The target is a putative integron gene cassette protein from bacteria.

Target sequence: MQEVLRNFAVFLMGQNFLLEVDGHESLQGFFVTVRVEEADEGAAAIAAIKRVRSIDLIAMALSRTLDLQPTIEVRVVHELPESIKMKDTELSLFPMSECD

Starting nanobody binder, numbered sequentially along the chain: EVKLVESGGGLVQPGGSLRLSCAASGSISDLVLVGWYRQTPGKQRDLVADITSRGSTYYGDSVKGRFTISRDNTKNTVYLQMNSLKPEDTAVYYCYGRDFDNDDYWGQGTQVTVSS

Here is the predicted structure of the unmutated complex.
Amino acid sequence: MQEVLRNFAVFLMGQNFLLEVDGHESLQGFFVTVRVEEADEGAAAIAAIKRVRSIDLIAMALSRTLDLQPTIEVRVVHELPESIKMKDTELSLFPMSECD
Amino acid sequence: EVKLVESGGGLVQPGGSLRLSCAASGSISDLVLVGWYRQTPGKQRDLVADITSRGSTYYGDSVKGRFTISRDNTKNTVYLQMNSLKPEDTAVYYCYGRDFDNDDYWGQGTQVTVSS
């Protein structure tokens, strides 16, 4: 069965990543939004997580933080009109000590 | 599924060079990151170097400036060029890969010995 691809913006939050900020490594979270084209919202969430894992900063941090149990969570999946070609956002970092 | 096979280890004198190869039996394009760890007896594996699918690299402080990691997607192979080798570089070197599903793959290891 062939699926028609749909256009999604997926908002994700990462937690417990050891990242360098201002010349010092510290435990950080991040927000990022990525655009994916998938058959449905479930597929979009999975593809978005894979996209975030392929971001160089995240990929290298995952190798260095194996014992910290870093997580990536999909927070929102929003379908976009077919014509919208938004770019992925930059990572927006926050220190884990400031987490709600 | 990806299988990783190391080659190029051996005995070398201090100051010498070796090039390690890590051949993937599946598609290396399924890996978001490939790299090298090393282990001496009684210690945990240490990250030596890695390279992402986009070409970004990381080197451990003890090898920076002496080792170079590179990736050849057409040959499904990652290389570690080791120059100016020291006795402290003696270890079993393991190829490591991580795919887009966050699964880890380890090679069997290749011995590098730096000794007179």

All structures and binding effects described here come from computational prediction, not laboratory measurement.

## Design 1

Q: If the binder carried valine 32 to isoleucine and leucine 33 to isoleucine, would binding get stronger?

A: Yes, it is predicted to, and this becomes the current lead. In CDR1, the larger Ile32 keeps target Ser54 and adds Arg53 and Ala59, while binder Ile33 keeps target Ala59 and Met60 and adds Ser63. Together they probably fit this helical surface more fully. Binder Asp50 also gains a salt bridge to target Arg64.

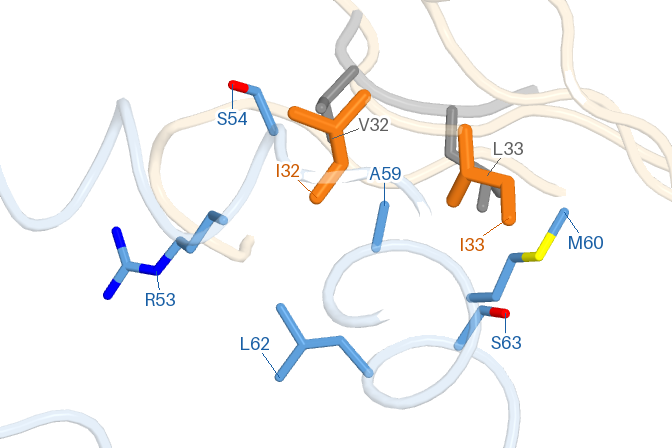
Isoleucines 32 and 33 by target Arg53, Ala59 and Ser63, with old side chains gray, new ones orange and target residues blue. These views use one predicted model apiece and draw its polar contacts as dashes; the description keeps to bonds found in a majority of the models.

## Design 2

Q: Are serine 56 to lysine and arginine 98 to lysine predicted to strengthen or weaken binding?

A: To strengthen it, so both join the current lead. In CDR2, Lys56 gives up a hydrogen bond to target Asp56 but lies against that residue and Met60, where its long chain and positive charge plausibly suit both. In CDR3, Lys98 keeps target Leu62 and adds Ser63. Either substitution could supply the gain.

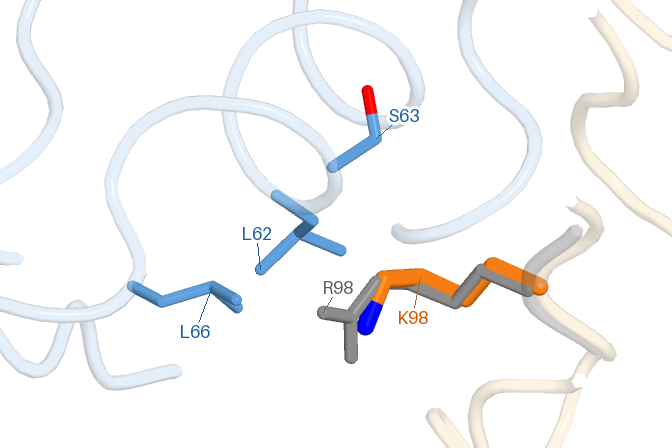
Arginine 98 to lysine, near target Leu62, Ser63 and Leu66.

## Design 3

Q: With isoleucine 32 to valine and aspartate 50 to tyrosine, how would the binder fare against the current lead?

A: Far worse, by prediction. Binder Val32 no longer reaches target Arg53 or Ala59. Binder Tyr50 meets target Met60 and Ser63 but forfeits the salt bridge to Arg64, and its bulk may disturb neighbouring contacts.

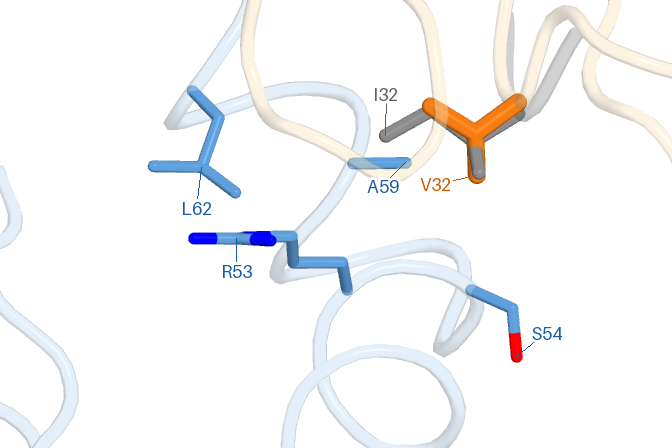
Isoleucine 32 to valine, near target Arg53, Ser54 and Ala59.

## Design 4

Q: Would tyrosine 96 to asparagine and aspartate 101 to glutamate make binding stronger?

A: No, it is predicted to weaken. Binder Glu101 preserves the salt bridge to target Lys50, but the shorter binder Asn96 loses target Ser63, suggesting that reach matters there.

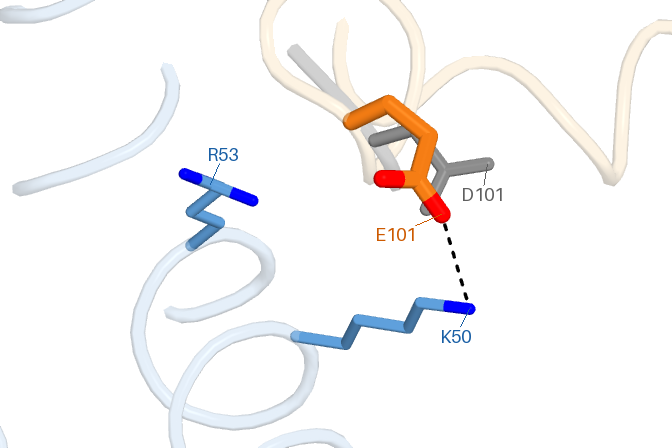
Aspartate 101 to glutamate, near target Lys50 and Arg53.

## Design 5

Q: Should phenylalanine 100 to histidine and asparagine 102 to leucine strengthen or weaken binding?

A: They are predicted to weaken it. Binder His100 hydrogen-bonds to target Ser54 instead of packing against it, and binder Leu102 adds target Leu62. The nonpolar phenyl ring may be worth more than these new contacts.

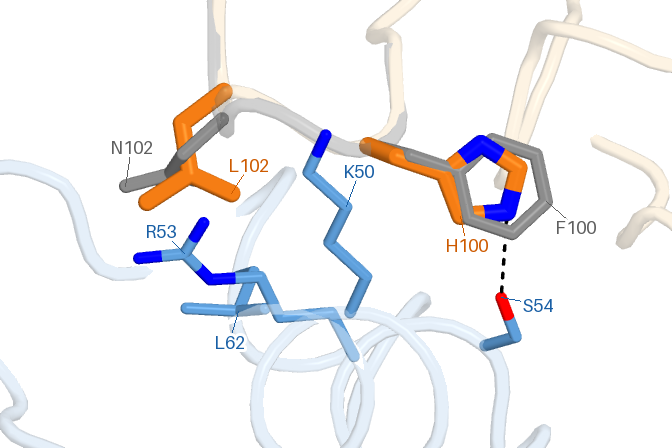
Phenylalanine 100 to histidine and asparagine 102 to leucine, near target Ser54 and Leu62.

## Design 6

Q: Were the binder to carry threonine 52 to asparagine and aspartate 101 to tyrosine, how would it fare?

A: Likely far worse than the current lead. Binder Thr52's hydrogen bond to target Asp56 disappears, as does the salt bridge to target Lys50. The binder shifts toward target Arg75, Val76 and Met86, perhaps for want of those anchors.

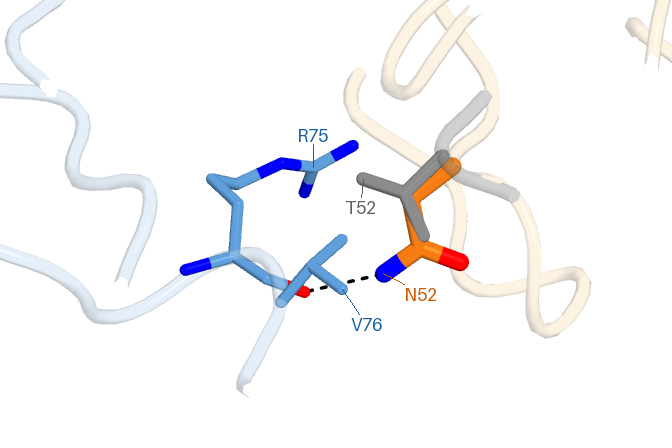
Threonine 52 to asparagine near target Arg75 and Val76, with the old binder overlaid on the new pose.

## Design 7

Q: If the binder carried tyrosine 58 to aspartate and phenylalanine 100 to methionine, would binding get stronger?

A: No, predicted binding weakens greatly. Binder Asp58 forms a salt bridge with target Arg64, while binder Met100 loses target Ser54. The new charge pair apparently cannot make up for removing both aromatic rings.

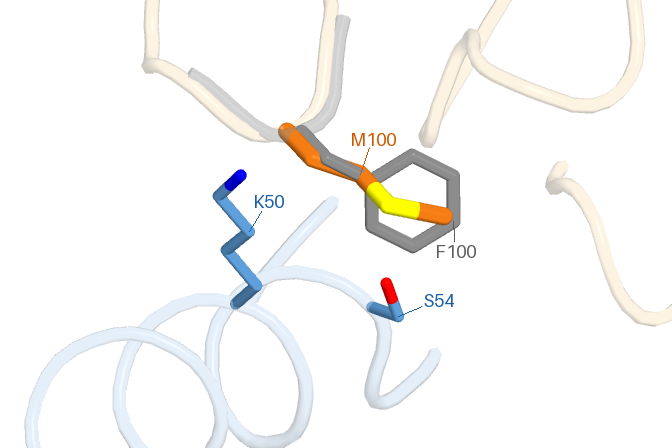
Phenylalanine 100 to methionine, near target Lys50 and Ser54.

## Design 8

Q: Are lysine 56 to aspartate and aspartate 101 to glutamate predicted to strengthen or weaken binding?

A: To weaken it. The pose changes: binder position 56 leaves target Asp56 and Met60, and binder Glu101 has no steady partner. Repulsion between the new aspartate and the target's Asp56 is a plausible cause.

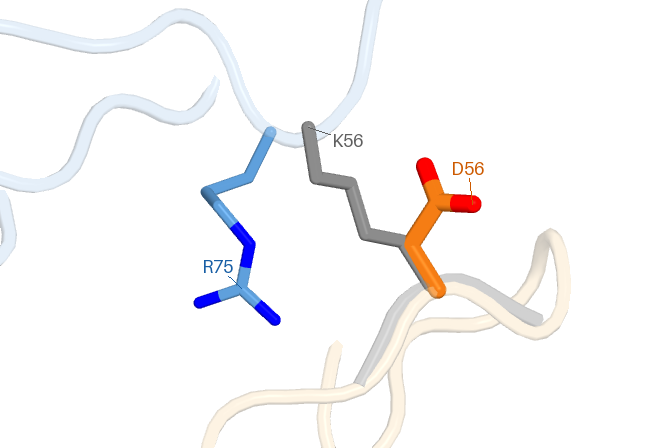
Lysine 56 to aspartate near target Arg75, with the old binder overlaid on the new pose.

## Design 9

Q: How would a binder with tyrosine 96 to threonine and asparagine 102 to aspartate fare?

A: Likely worse than the current lead. Binder Asp102 stays against target Arg53 without forming a salt bridge. Binder Thr96 loses target Ser63, again hinting that a short side chain falls short there.

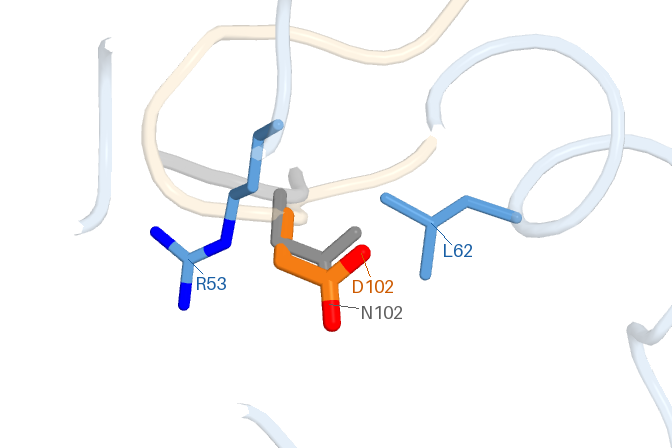
Asparagine 102 to aspartate, near target Arg53 and Leu62.

## Design 10

Q: Would lysine 56 to glutamine and tyrosine 58 to aspartate make binding stronger?

A: No, it is expected to weaken sharply. No reliable pose emerges. Removing a positive charge beside target Asp56 and a ring beside target Arg64 could both contribute.

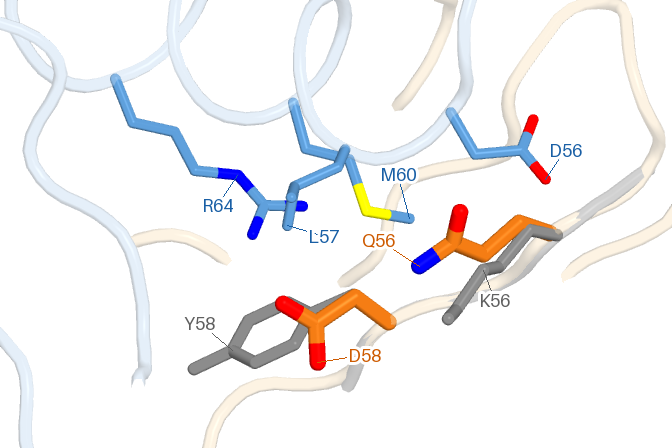
Lysine 56 to glutamine and tyrosine 58 to aspartate, overlaid on the earlier pose near target Asp56, Met60 and Arg64.

## Design 11

Q: Should tyrosine 58 to valine and asparagine 102 to aspartate strengthen or weaken binding?

A: They are predicted to weaken it greatly. The original residues rest against target Arg64 and Arg53, respectively, but the variant's placement is too uncertain for contacts to explain the loss.

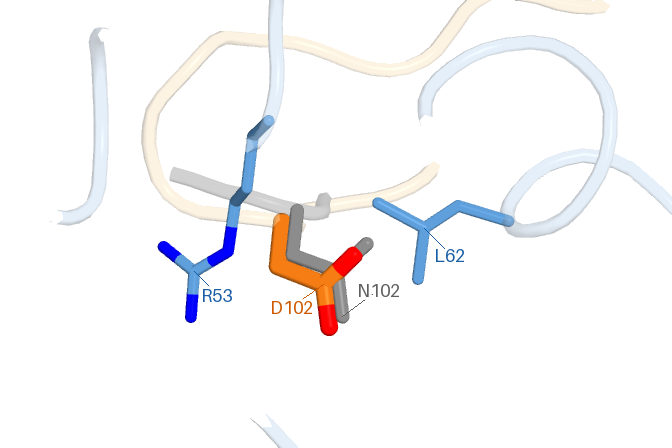
Asparagine 102 to aspartate, shown with target Arg53 and Leu62.

## Design 12

Q: Were the binder to carry tyrosine 58 to phenylalanine and aspartate 104 to glycine, how would it fare?

A: Likely far worse, with no dependable pose. The ring that met target Arg64 loses only its hydroxyl. Binder Asp104 has no steady target contact in the current lead, though glycine might loosen CDR3.

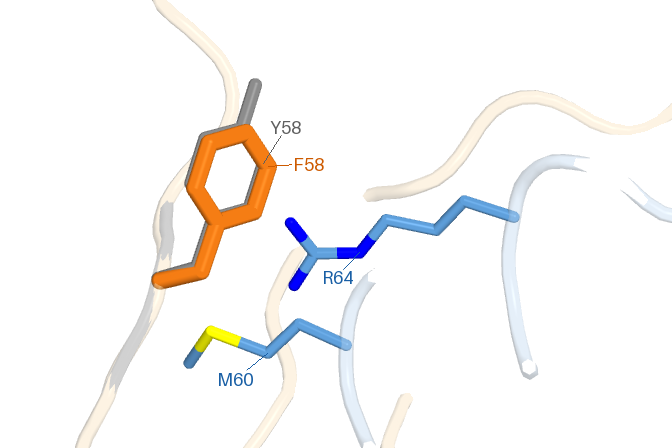
Tyrosine 58 to phenylalanine, overlaid on the earlier pose near target Met60 and Arg64.

## Design 13

Q: Would tyrosine 58 to phenylalanine with aspartate 104 to glutamate make binding stronger?

A: No, predicted binding is again far weaker, and the pose unresolved. Keeping the charge at binder position 104 brings no rescue. Suspicion falls on the missing hydroxyl, though that change is never tested alone.

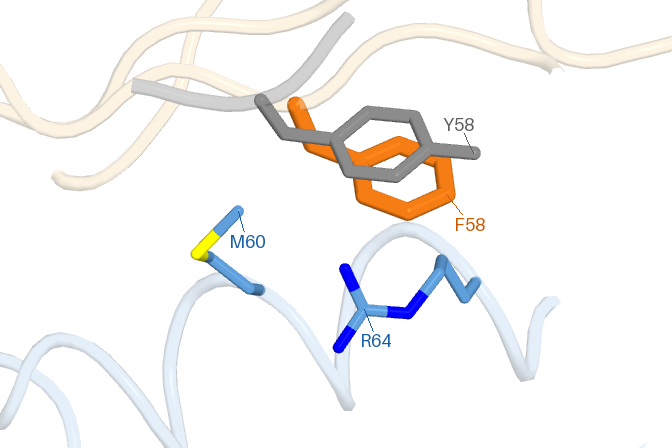
Tyrosine 58 to phenylalanine, shown with target Met60 and Arg64.

## Design 14

Q: Are isoleucine 32 to leucine and isoleucine 33 to valine predicted to strengthen or weaken binding?

A: To weaken it greatly. Binder Leu32 keeps the same partners, but the smaller Val33 loses target Ala59 and Met60, probably leaving that nonpolar patch poorly covered.

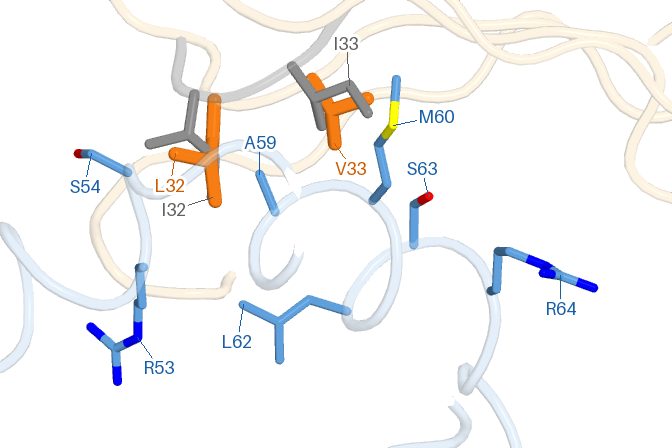
Isoleucine 32 to leucine and isoleucine 33 to valine, near target Ala59, Met60 and Ser63.

## Design 15

Q: How would the binder fare with serine 53 to threonine, tyrosine 58 to asparagine and aspartate 101 to glutamate?

A: Likely far worse than the current lead. The partners of target Arg64 and Lys50 both change, but without a trustworthy pose the cause stays open.

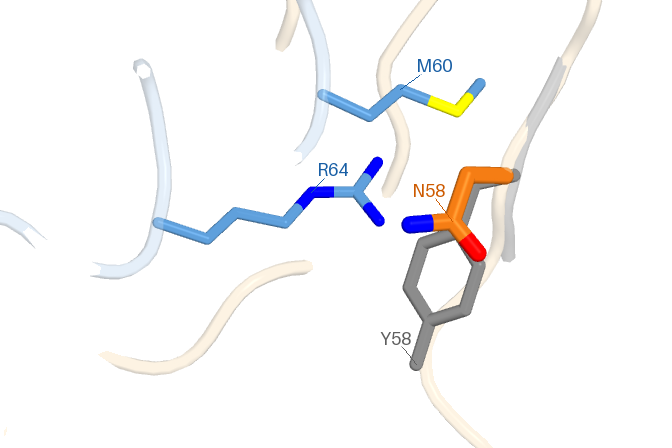
Tyrosine 58 to asparagine, overlaid on the earlier pose near target Met60 and Arg64.

## Design 16

Q: Would isoleucine 33 to leucine and threonine 57 to glutamate make binding stronger?

A: No, computed binding is far weaker. The binder relocates, its residue 33 leaving target Ala59, Met60 and Ser63 for Phe11 and Phe31. Leucine fits the original site in the starting design, so the added negative charge may contribute.

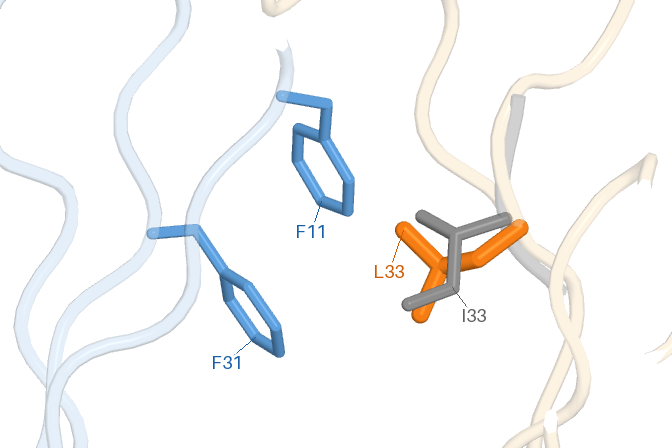
Isoleucine 33 to leucine near target Phe11 and Phe31, with the old binder overlaid on the new pose.

## Design 17

Q: Should serine 53 to leucine, arginine 54 to serine and tyrosine 96 to arginine strengthen or weaken binding?

A: They are predicted to strengthen it, and all three enter the current lead. Binder Arg96 keeps the packing against target Ser63 and adds hydrogen bonds to its backbone and side chain. Binder position 54 switches its hydrogen bonding from target Ser54 to target Asp56, while binder Leu53 makes no lasting contact. The new bonds plausibly help, though no substitution earns sole credit.

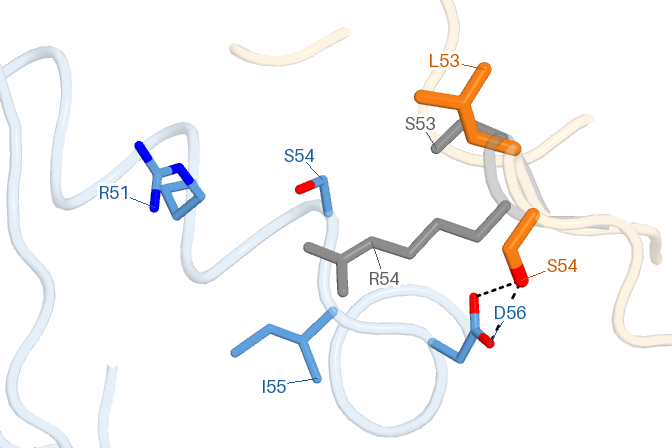
Serine 53 to leucine and arginine 54 to serine, near target Ser54, Ile55 and Asp56.

## Design 18

Q: Were the binder to carry lysine 56 to proline and asparagine 102 to tyrosine, how would it fare?

A: Likely far worse than the current lead. Binder Tyr102 adds target Leu62, but binder Pro56 loses target Met60, and contacts with target Ser63 thin out. Proline removes a positive charge and may distort CDR2.

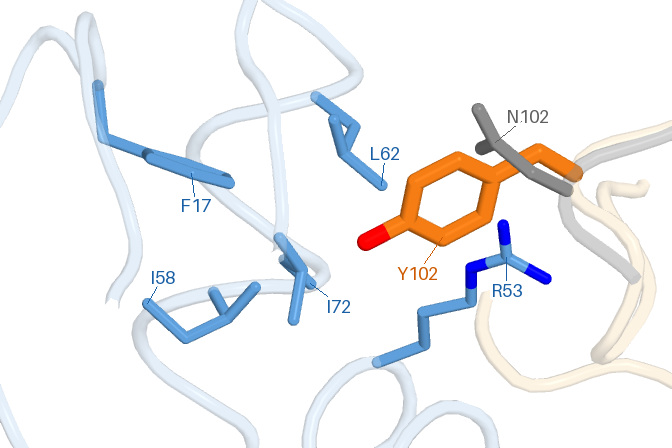
Asparagine 102 to tyrosine, near target Arg53 and Leu62.

## Design 19

Q: Would aspartate 101 to glycine and asparagine 102 to serine make binding stronger?

A: No, it is predicted to weaken greatly. The salt bridge to target Lys50 vanishes, and binder Ser102 only grazes target Arg53. New hydrogen bonds from the binder's backbone to that arginine apparently cannot compensate.

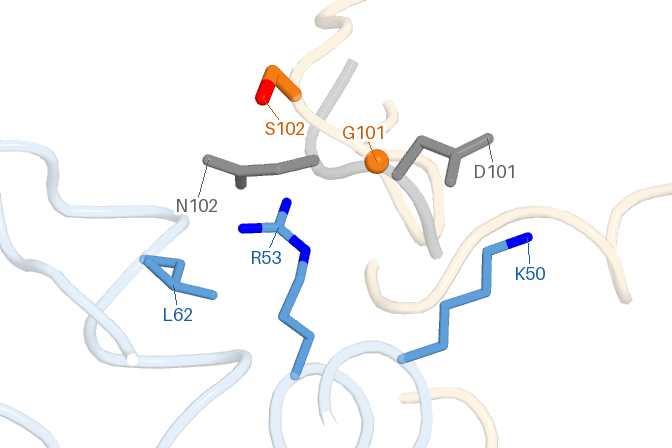
Aspartate 101 to glycine and asparagine 102 to serine, near target Lys50 and Arg53.

## What the predictions favor

Design 17 is the best overall, predicted to bind far better than the start. It carries the substitutions of designs 1, 2 and 17.

Final sequence: EVKLVESGGGLVQPGGSLRLSCAASGSISDLIIVGWYRQTPGKQRDLVADITLSGKTYYGDSVKGRFTISRDNTKNTVYLQMNSLKPEDTAVYYCRGKDFDNDDYWGQGTQVTVSS

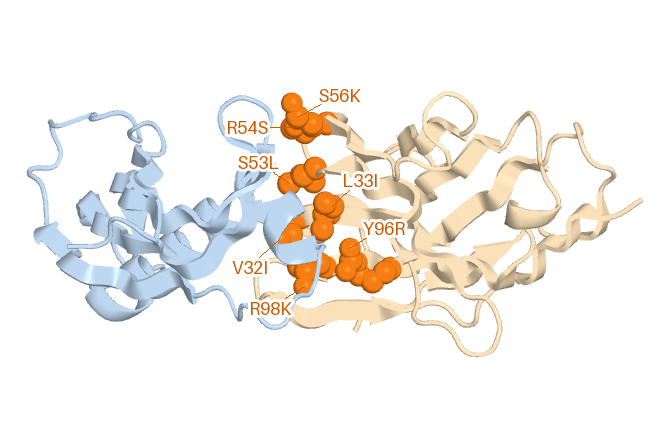
The final complex, with the target pale blue, the binder pale orange and side chains that differ from the start as orange spheres.

The predictions favor nonpolar coverage of the target's helical surface, bordered by polar anchors. Binder isoleucines 32 and 33 cover the patch around target Ala59 and Met60. Target Asp56 suits small hydrogen-bonding partners, binder Thr52 and Ser54, with the long, positive Lys56 alongside. Target Ser63 takes hydrogen bonds from binder Tyr37, Asp50 and the far-reaching Arg96, while binder Lys98 rests against target Leu62.

Target Lys50 favors an aromatic ring and an acid, binder Phe100 and Asp101. Binder Tyr58, finally against target Met60, and binder Asn102, against target Arg53, also look worth keeping, since every design replacing either fares worse.

The predictions disfavor shortening binder positions 32, 33 or 96, placing an acid or proline at 56, and removing the charge at 101. Because substitutions always come in groups, each of these preferences remains an inference.